Scientist: The target is acyl carrier protein: MSYVEAIAQVVSERTGYKAEDITADHTFAELGIDSLDTVELMMALEDVLGFEIELDQAVRTVGELDAFLQGMQG

The starting nanobody binder, numbered sequentially along its chain: EVQLVESGGGLVQPGGSLRLSCAASGYAFSSIGYGWYRQAPGKGREFVAAIDSGGRTLYADSVKGRFTISRDNSKNTVYLQMNSLRAEDTAVYYCAAIVVGDYITFYWGQGTQVTVSS

Backbone model:
């Protein structure tokens, strides 16, 4: 199951991007995410996805976060 | 790489106070965001509070008005002042470094136990 759409929706609420314009290739740096935005992003994703997220590895892009989240569902 | 060591946990009565400390070592303490998370027995790790490099703060609703996060860049230390403690605050408290640059990554401490019990 891909989480890219859920990530895009949450990111769109904290940035100037529309959810439909956010792709797996976008970096979080391009999207303007700072440290508090990161905390809020993870909390909002937990609410949407229904599981807790412990990000303990580096991710650069929306697609990399999606891959990490898919690994957690194993 | 950032290394984090928490301290200040212990046993406290309901309504009491504790101050947690997180000593950070590694690159550029003043440019990194930090947070506190906690994990109660049988539960996942949940967000408590965060502070960015500019001093802006964010709190979980369950701790607002009772807990205060702060940072002292001269001591490379992040604090969590915990007041009006309740039994449901019982948990292992983890300090986190929230690094945002070309990558997003979290670094985690070892945790310090806080027990609120009569």
């Amino acid at each position: 199951m891909s989480y890219v759409e859920a990530i895009a929706q949450v990111v769109s609420e904290r940035t100037g991007y529309k959810a439909e314009d956010i792709t797996a290739d976008h970096t979080f740096a391009e999207l303007g995410i700072d440290s508090l935005d990161t905390v809020e992003l993870m909390m909002a994703l937990e609410d949407v996805l229904g599981f807790e997220i412990e990000l303990d590895q580096a991710v650069r892009t929306v697609g990399e976060l999606d891959a990490f989240l898919q690994g957690m569902q194993g | 790489e950032v290394q984090l060591v928490e301290s200040g946990g212990g046993l406290v009565q309901p309504g009491g106070s504790l101050r947690l400390s997180c000593a950070a070592s590694g690159y550029a303490f003043s440019s990194i965001g930090y947070g506190w998370y906690r994990q109660a027995p049988g539960k996942g790790r949940e967000f408590v509070a965060a502070i960015d490099s500019g001093g802006r703060t964010l709190y979980a609703d369950s701790v607002k008005g009772r807990f205060t996060i702060s940072r002292d860049n001269s001591k490379n230390t992040v604090y969590l002042q915990m007041n009006s403690l309740r039994a449901e605050d019982t948990a292992v408290y983890y300090c986190a470094a929230i690094v945002v640059g070309d990558y997003i990554t979290f670094y985690w401490g070892q945790g310090t136990q806080v027990t609120v019990s009569s």

All structures and effects on binding here are computed predictions, not measurements.

The first trial changes the binder's G to Y at position 33, in CDR1, and T to S at position 57, in CDR2. What happens?

Colleague: G33 grazes target S35, and T57 grazes target L36. Computed binding goes down sharply, and no reliable pose emerges. A bulky ring may not fit where glycine sat, though either substitution could be responsible.

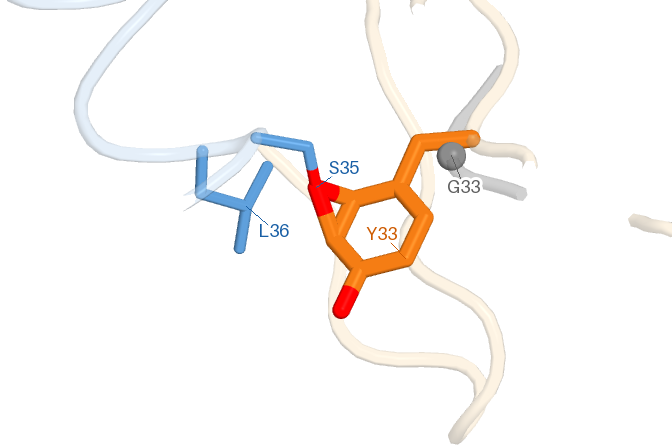
G to Y at position 33 near target S35 and L36, with the old side chain gray, the new one orange and target residues blue. The close-ups each come from a single predicted structure, whose polar contacts are dashed; the text counts only contacts that most of the models share.

Scientist: What about R to F at position 56, with D to Q at position 102 in CDR3?

Colleague: R56 forms a salt bridge with target D34 and packs against L36; D102 just brushes target R60. Computed binding holds steady. F56 only grazes L36, and Q102 still brushes R60, so the bridge appears dispensable here.

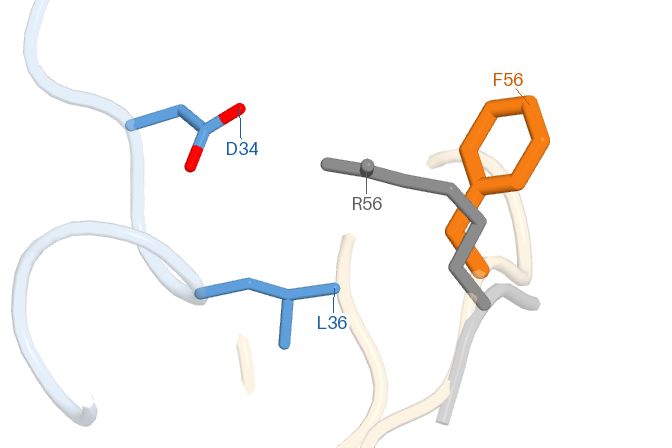
R to F at position 56, with target D34 and L36.

Scientist: And G to N at position 33, with T to R at position 105?

Colleague: G33 skims target S35, while T105 rests on target A58. Computed binding is about the same. N33 packs against S35, and R105 lies along target D56, Q57 and A58, hydrogen-bonding to the D56 backbone. Binder I98 loses its packing on S35 and T38, perhaps offsetting those gains.

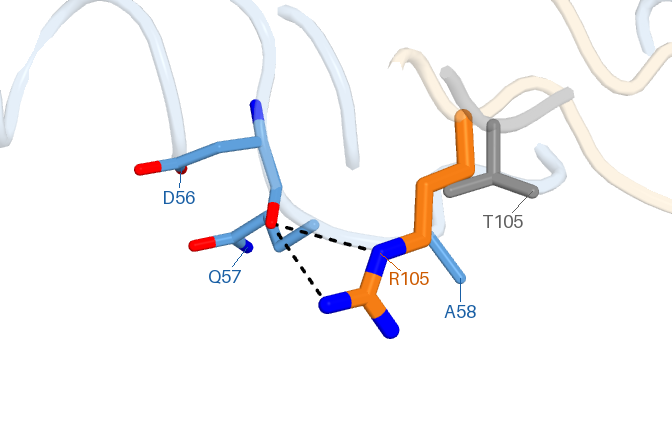
T to R at position 105, with target D56, Q57 and A58.

Scientist: Suppose we take D to Q at position 52 and Y to F at position 103?

Colleague: D52 touches target L36, and Y103 covers target A58, V59 and R60. Computed binding hardly moves. Q52 keeps L36, and F103 keeps A58 and R60, suggesting that neither the charge nor the hydroxyl is essential.

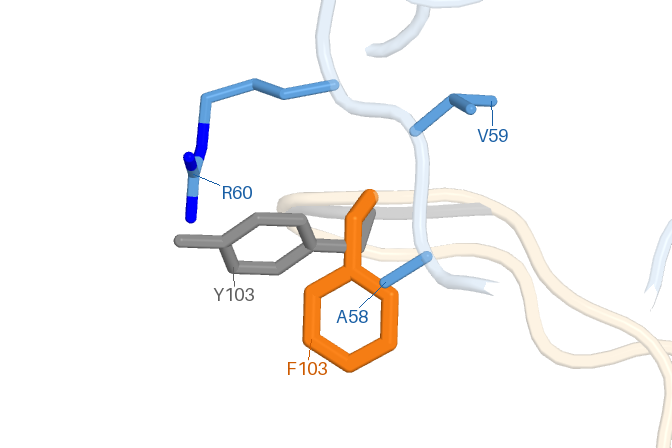
Y to F at position 103, with target A58, V59 and R60.

Scientist: Y to F at position 103 again, now with F to Y at position 106?

Colleague: Y103 lies on that same stretch, and F106 sits against target T38 and L55. Computed binding stays level. F103 again loses only V59, and Y106 keeps both partners. The rings probably matter more than the hydroxyls.

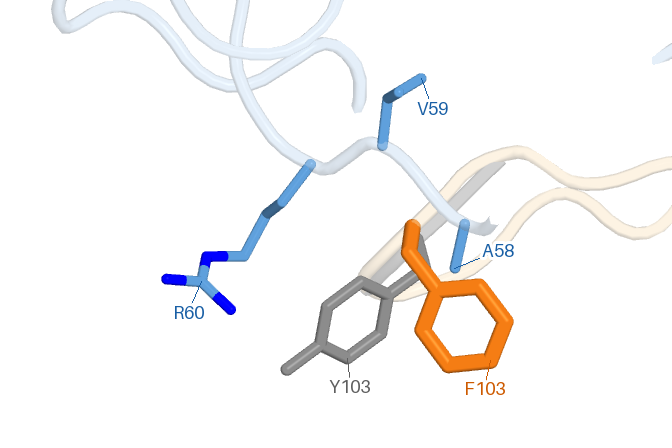
Y to F at position 103, with target A58, V59 and R60.

Scientist: How about D to G at position 52 and R to K at position 56?

Colleague: Both original residues touch target L36, and R56 pairs with target D34. Computed binding is essentially unchanged. G52 has little contact, and K56 keeps L36 without the salt bridge, which again looks optional.

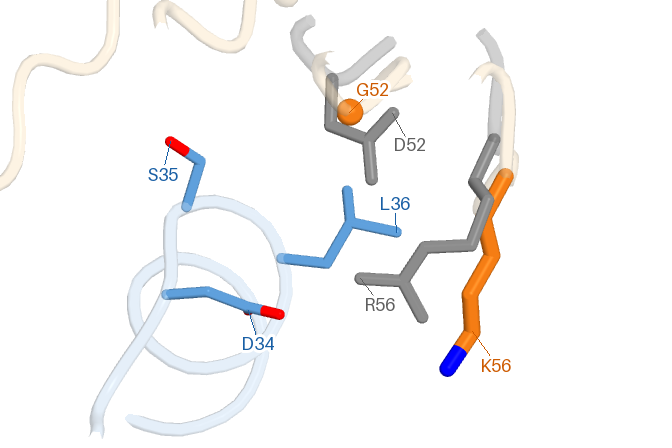
R to K at position 56 and D to G at position 52, with target D34, S35 and L36.

Scientist: What do R to H at position 56 and F to H at position 106 do?

Colleague: R56 meets target D34 and L36; F106 meets target T38 and L55. Computed binding goes down. Both histidines make only glancing contact. Since position 56 has tolerated other substitutions, I suspect the smaller, more polar ring at 106 covers the leucine poorly.

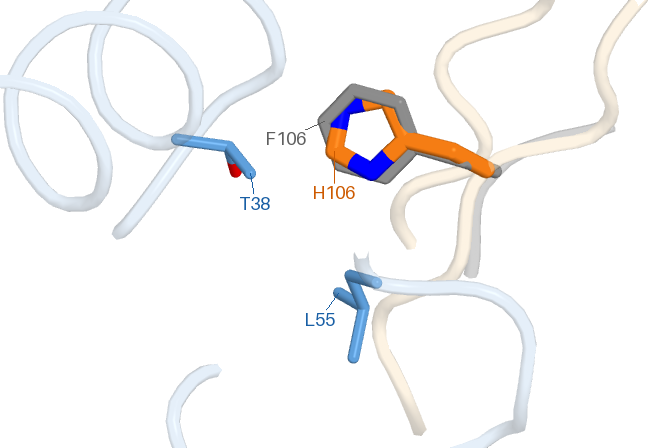
F to H at position 106, with target T38 and L55.

Scientist: And V to S at position 100, with I to T at position 104?

Colleague: V100 packs against target D34 and S35. I104 contacts target F28 and T38 and makes a backbone-to-backbone hydrogen bond with V59. Computed binding goes up, making this the baseline. S100 keeps D34 and hydrogen-bonds to the S35 backbone. T104 loses its packing but retains the V59 bond, and binder T105 trades A58 for a bond to the target's Q57 backbone. A hydroxyl may suit the polar patch by position 100, though the substitutions aren't separated.

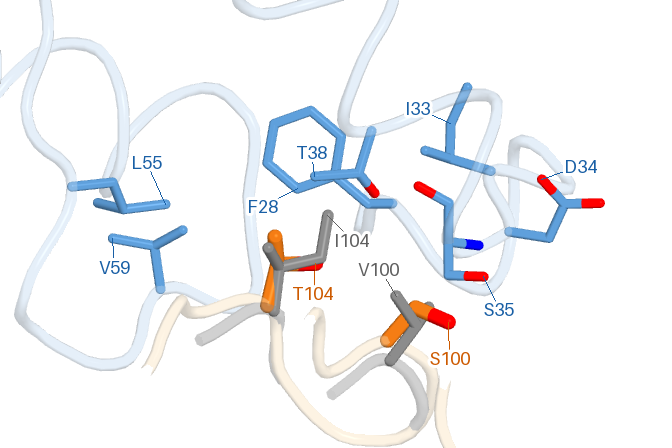
I to T at position 104 and V to S at position 100, with target F28, I33, D34, S35, T38, L55 and V59.

Scientist: From there, S to Y at position 100 and T to I at position 104?

Colleague: S100 engages target D34 and S35, while T104 holds the V59 backbone. Computed binding goes up again, and this becomes the baseline. Y100 packs against D34 and S35, and I104 nestles among target F28, T38, L55 and V59, keeping its backbone bond. With isoleucine restored, only Y100 differs from the start, so it accounts for the net gain. Its broad ring may cover that patch better than valine.

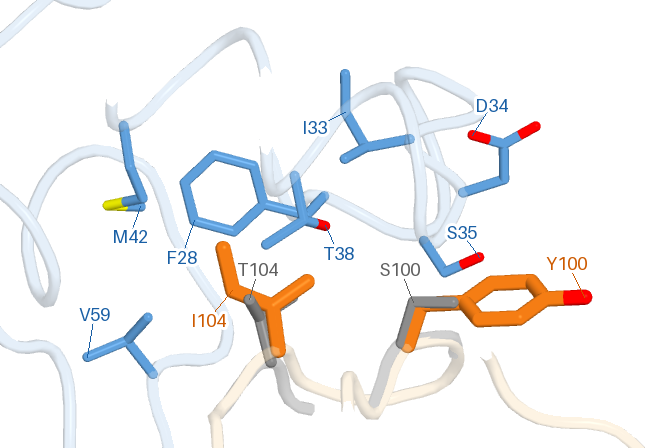
T to I at position 104 and S to Y at position 100, with target F28, I33, D34, S35, T38, M42 and V59.

Scientist: What about D to M at position 52 and I to A at position 98?

Colleague: D52 touches target L36, and I98 sits on the target helix at S35, T38 and V39. Computed binding goes down steeply, leaving no dependable pose. Alanine may leave a gap over the helix, but methionine could contribute too.

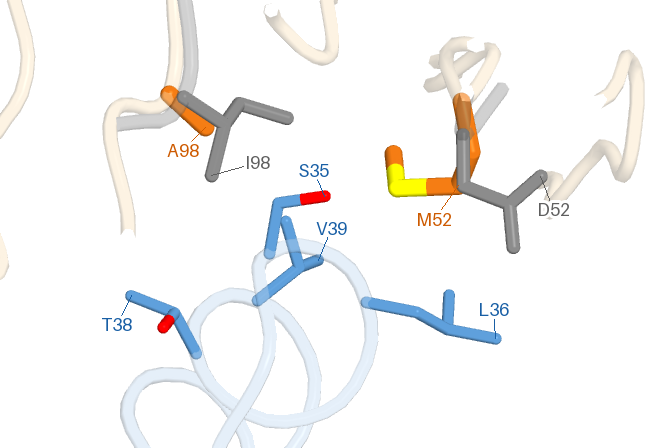
I to A at position 98 and D to M at position 52, with target S35, L36, T38 and V39.

Scientist: Or D to R at position 52, with G to D at position 101?

Colleague: D52 rests against target L36, and G101 skims target A29. Computed binding goes far down, and the pose is too uncertain to read. Arginine might crowd the site, or losing glycine might strain CDR3.

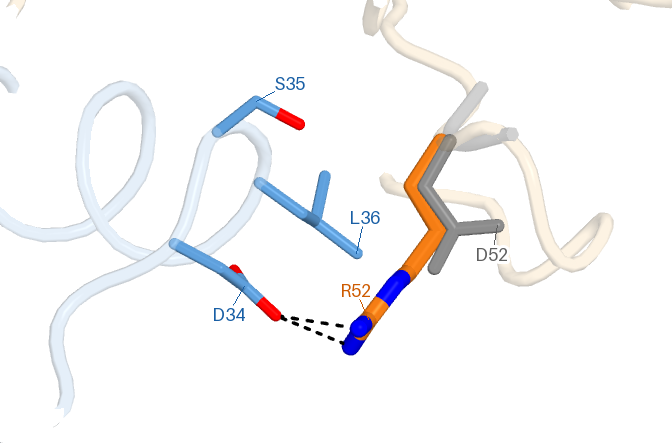
D to R at position 52, with target D34, S35 and L36.

Scientist: Take D to M at position 52 with D to Q at position 102.

Colleague: The aspartates touch target L36 and, faintly, target R60, respectively. Computed binding goes down. M52 spreads across target D34, S35 and L36, while Q102 still brushes R60. Q102 was tolerated earlier, so methionine is the likelier cause, although the contacts don't show why. A pose survives here, hinting that A98 contributed to the earlier collapse.

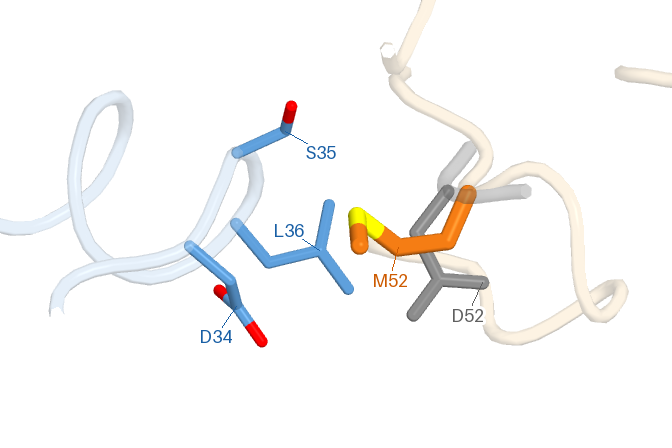
D to M at position 52, with target D34, S35 and L36.

Scientist: And D to V at position 52, with Y to V at position 100?

Colleague: D52 contacts target L36; Y100 covers target D34 and S35. Computed binding goes down a long way. V52 reaches S35 and L36, and V100 keeps both partners, but binder I104 loses its packing on target V59. Giving up the beneficial tyrosine probably explains part of the drop, and a greasy residue at 52 may add to it.

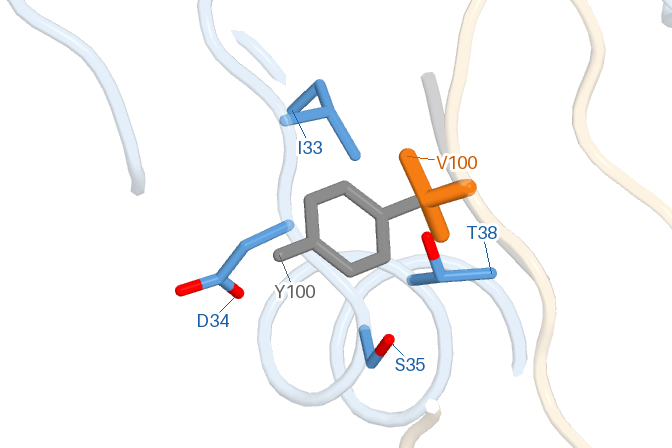
Y to V at position 100, with target I33, D34, S35 and T38.

Scientist: How do Y to H at position 100 and I to Q at position 104 fare?

Colleague: Y100 lies on target D34 and S35, and I104 among target F28, T38, L55 and V59. Computed binding goes down markedly. H100 keeps its partners. Q104 retains the V59 backbone bond and adds one to the target's I33 backbone, but stops packing on L55 and V59. A long amide may suit this greasy spot poorly, though small, polar threonine was tolerated and histidine may share the blame.

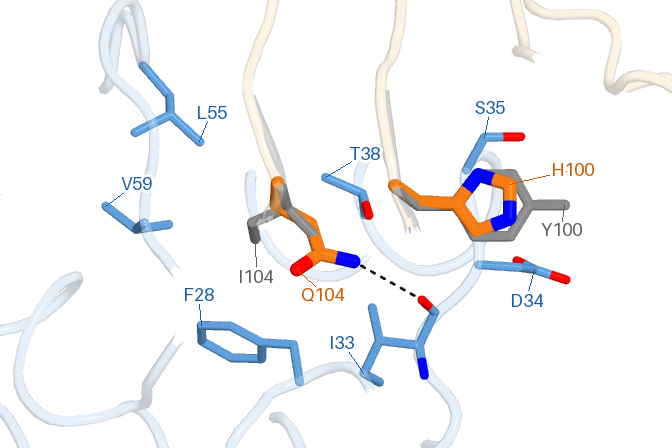
I to Q at position 104 and Y to H at position 100, with target F28, I33, D34, S35, T38, L55 and V59.

Scientist: What about I to L at position 98 and F to W at position 106?

Colleague: I98 contacts target S35, T38 and V39; F106 contacts target T38, M42 and L55. Computed binding goes down heavily. L98 loses T38, while W106 hydrogen-bonds to it and adds V39. Both residues face the same helix, so their altered shapes may spoil the fit despite the new bond.

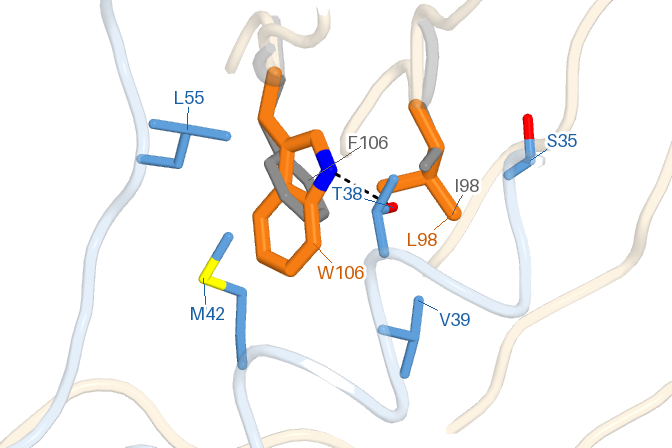
F to W at position 106 and I to L at position 98, with target S35, T38, V39, M42 and L55.

Scientist: And A to K at position 50, with T to L at position 105?

Colleague: A50 lightly touches target L36 and V39, and T105 hydrogen-bonds to the target's Q57 backbone. Computed binding goes down drastically, with no trustworthy pose. Lysine may bury a bulky charge against hydrophobic residues. Leucine also cannot make threonine's side-chain bond, though position 105 accepted arginine.

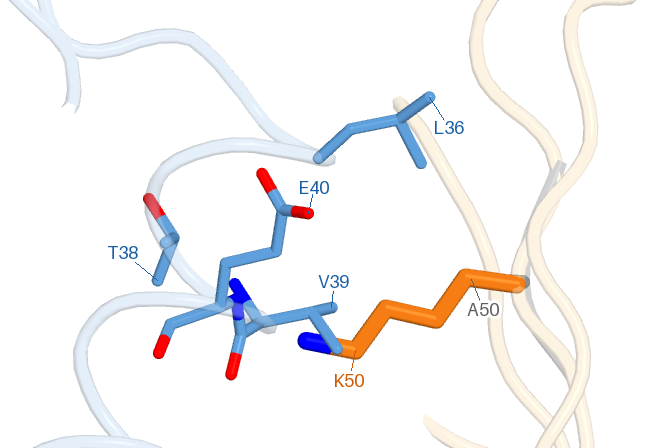
A to K at position 50, laid onto the baseline's pose, with target L36, T38, V39 and E40.

Scientist: Suppose it's R to Q at position 56 and D to G at position 102?

Colleague: R56 bridges to target D34 and leans on L36; D102 is just within reach of target R60. Computed binding goes down. Q56 and G102 merely skim L36 and R60. The salt bridge was expendable before, so it may matter more on this baseline, or glycine may loosen CDR3.

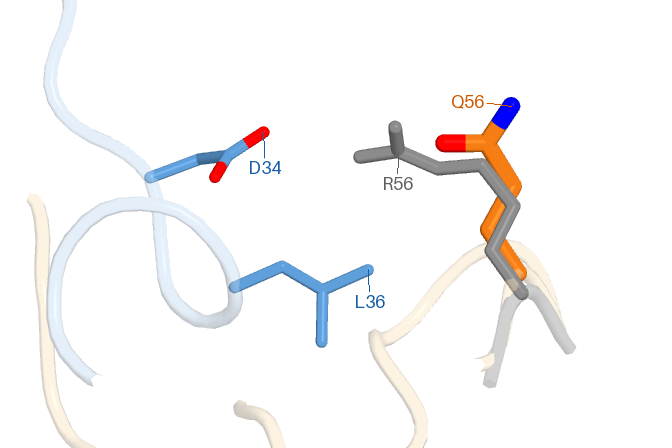
R to Q at position 56, with target D34 and L36.

Scientist: And Y to W at position 100, with Y to F at position 103?

Colleague: Y100 packs against target D34 and S35, and Y103 against target A58 and R60. Computed binding shows no real change, so the baseline stays. Both new rings keep those partners, suggesting that either site accepts another large aromatic.

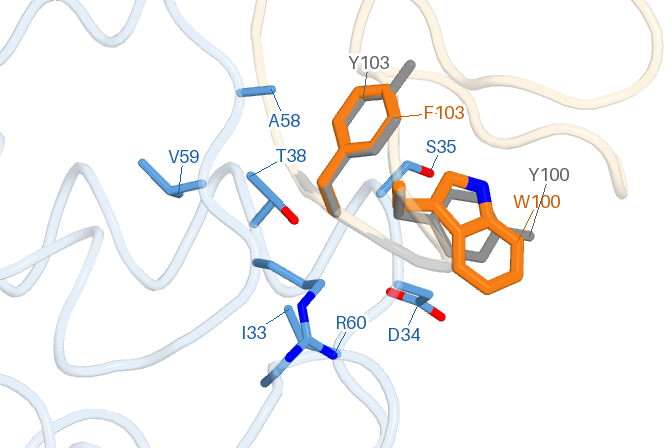
Y to W at position 100 and Y to F at position 103, with target I33, D34, S35, T38, A58, V59 and R60.

Scientist: Which design is best overall?

Colleague: The one carrying only V to Y at position 100, with computed binding far above the start and a confidently predicted interface: EVQLVESGGGLVQPGGSLRLSCAASGYAFSSIGYGWYRQAPGKGREFVAAIDSGGRTLYADSVKGRFTISRDNSKNTVYLQMNSLRAEDTAVYYCAAIVYGDYITFYWGQGTQVTVSS

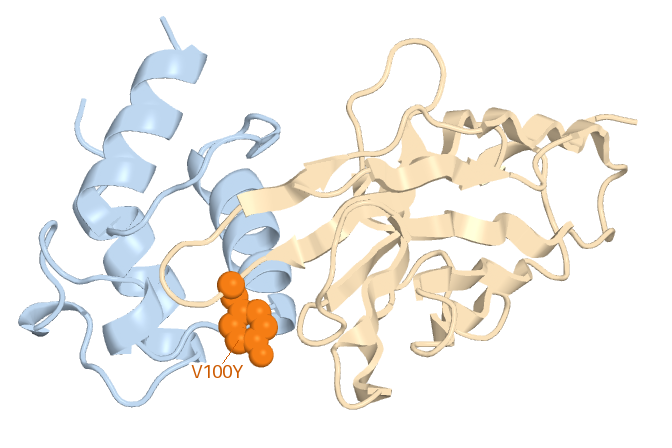
The final complex, with the target pale blue, the binder pale orange and the side chain that differs from the start as orange spheres.

Scientist: So what does this target want from a binder?

Colleague: The predictions favor a large aromatic at binder position 100, over target D34 and S35. They favor isoleucine at 98 against the target helix, isoleucine at 104 among target F28, T38, L55 and V59 with its backbone bond intact, and phenylalanine or tyrosine at 103 and 106. Binder T105 bonds to the target's Q57 backbone. Binder F47 and L58 cover target V39, and binder R45 pairs with target E54, though those three are untested.

On the evidence of paired substitutions, the predictions discourage bulk at binder positions 33 and 50, methionine, valine or arginine at 52, reshaping 98, replacing G101, glutamine at 104, and histidine or tryptophan at 106. Extra contacts or hydrogen bonds alone do not reliably raise computed binding.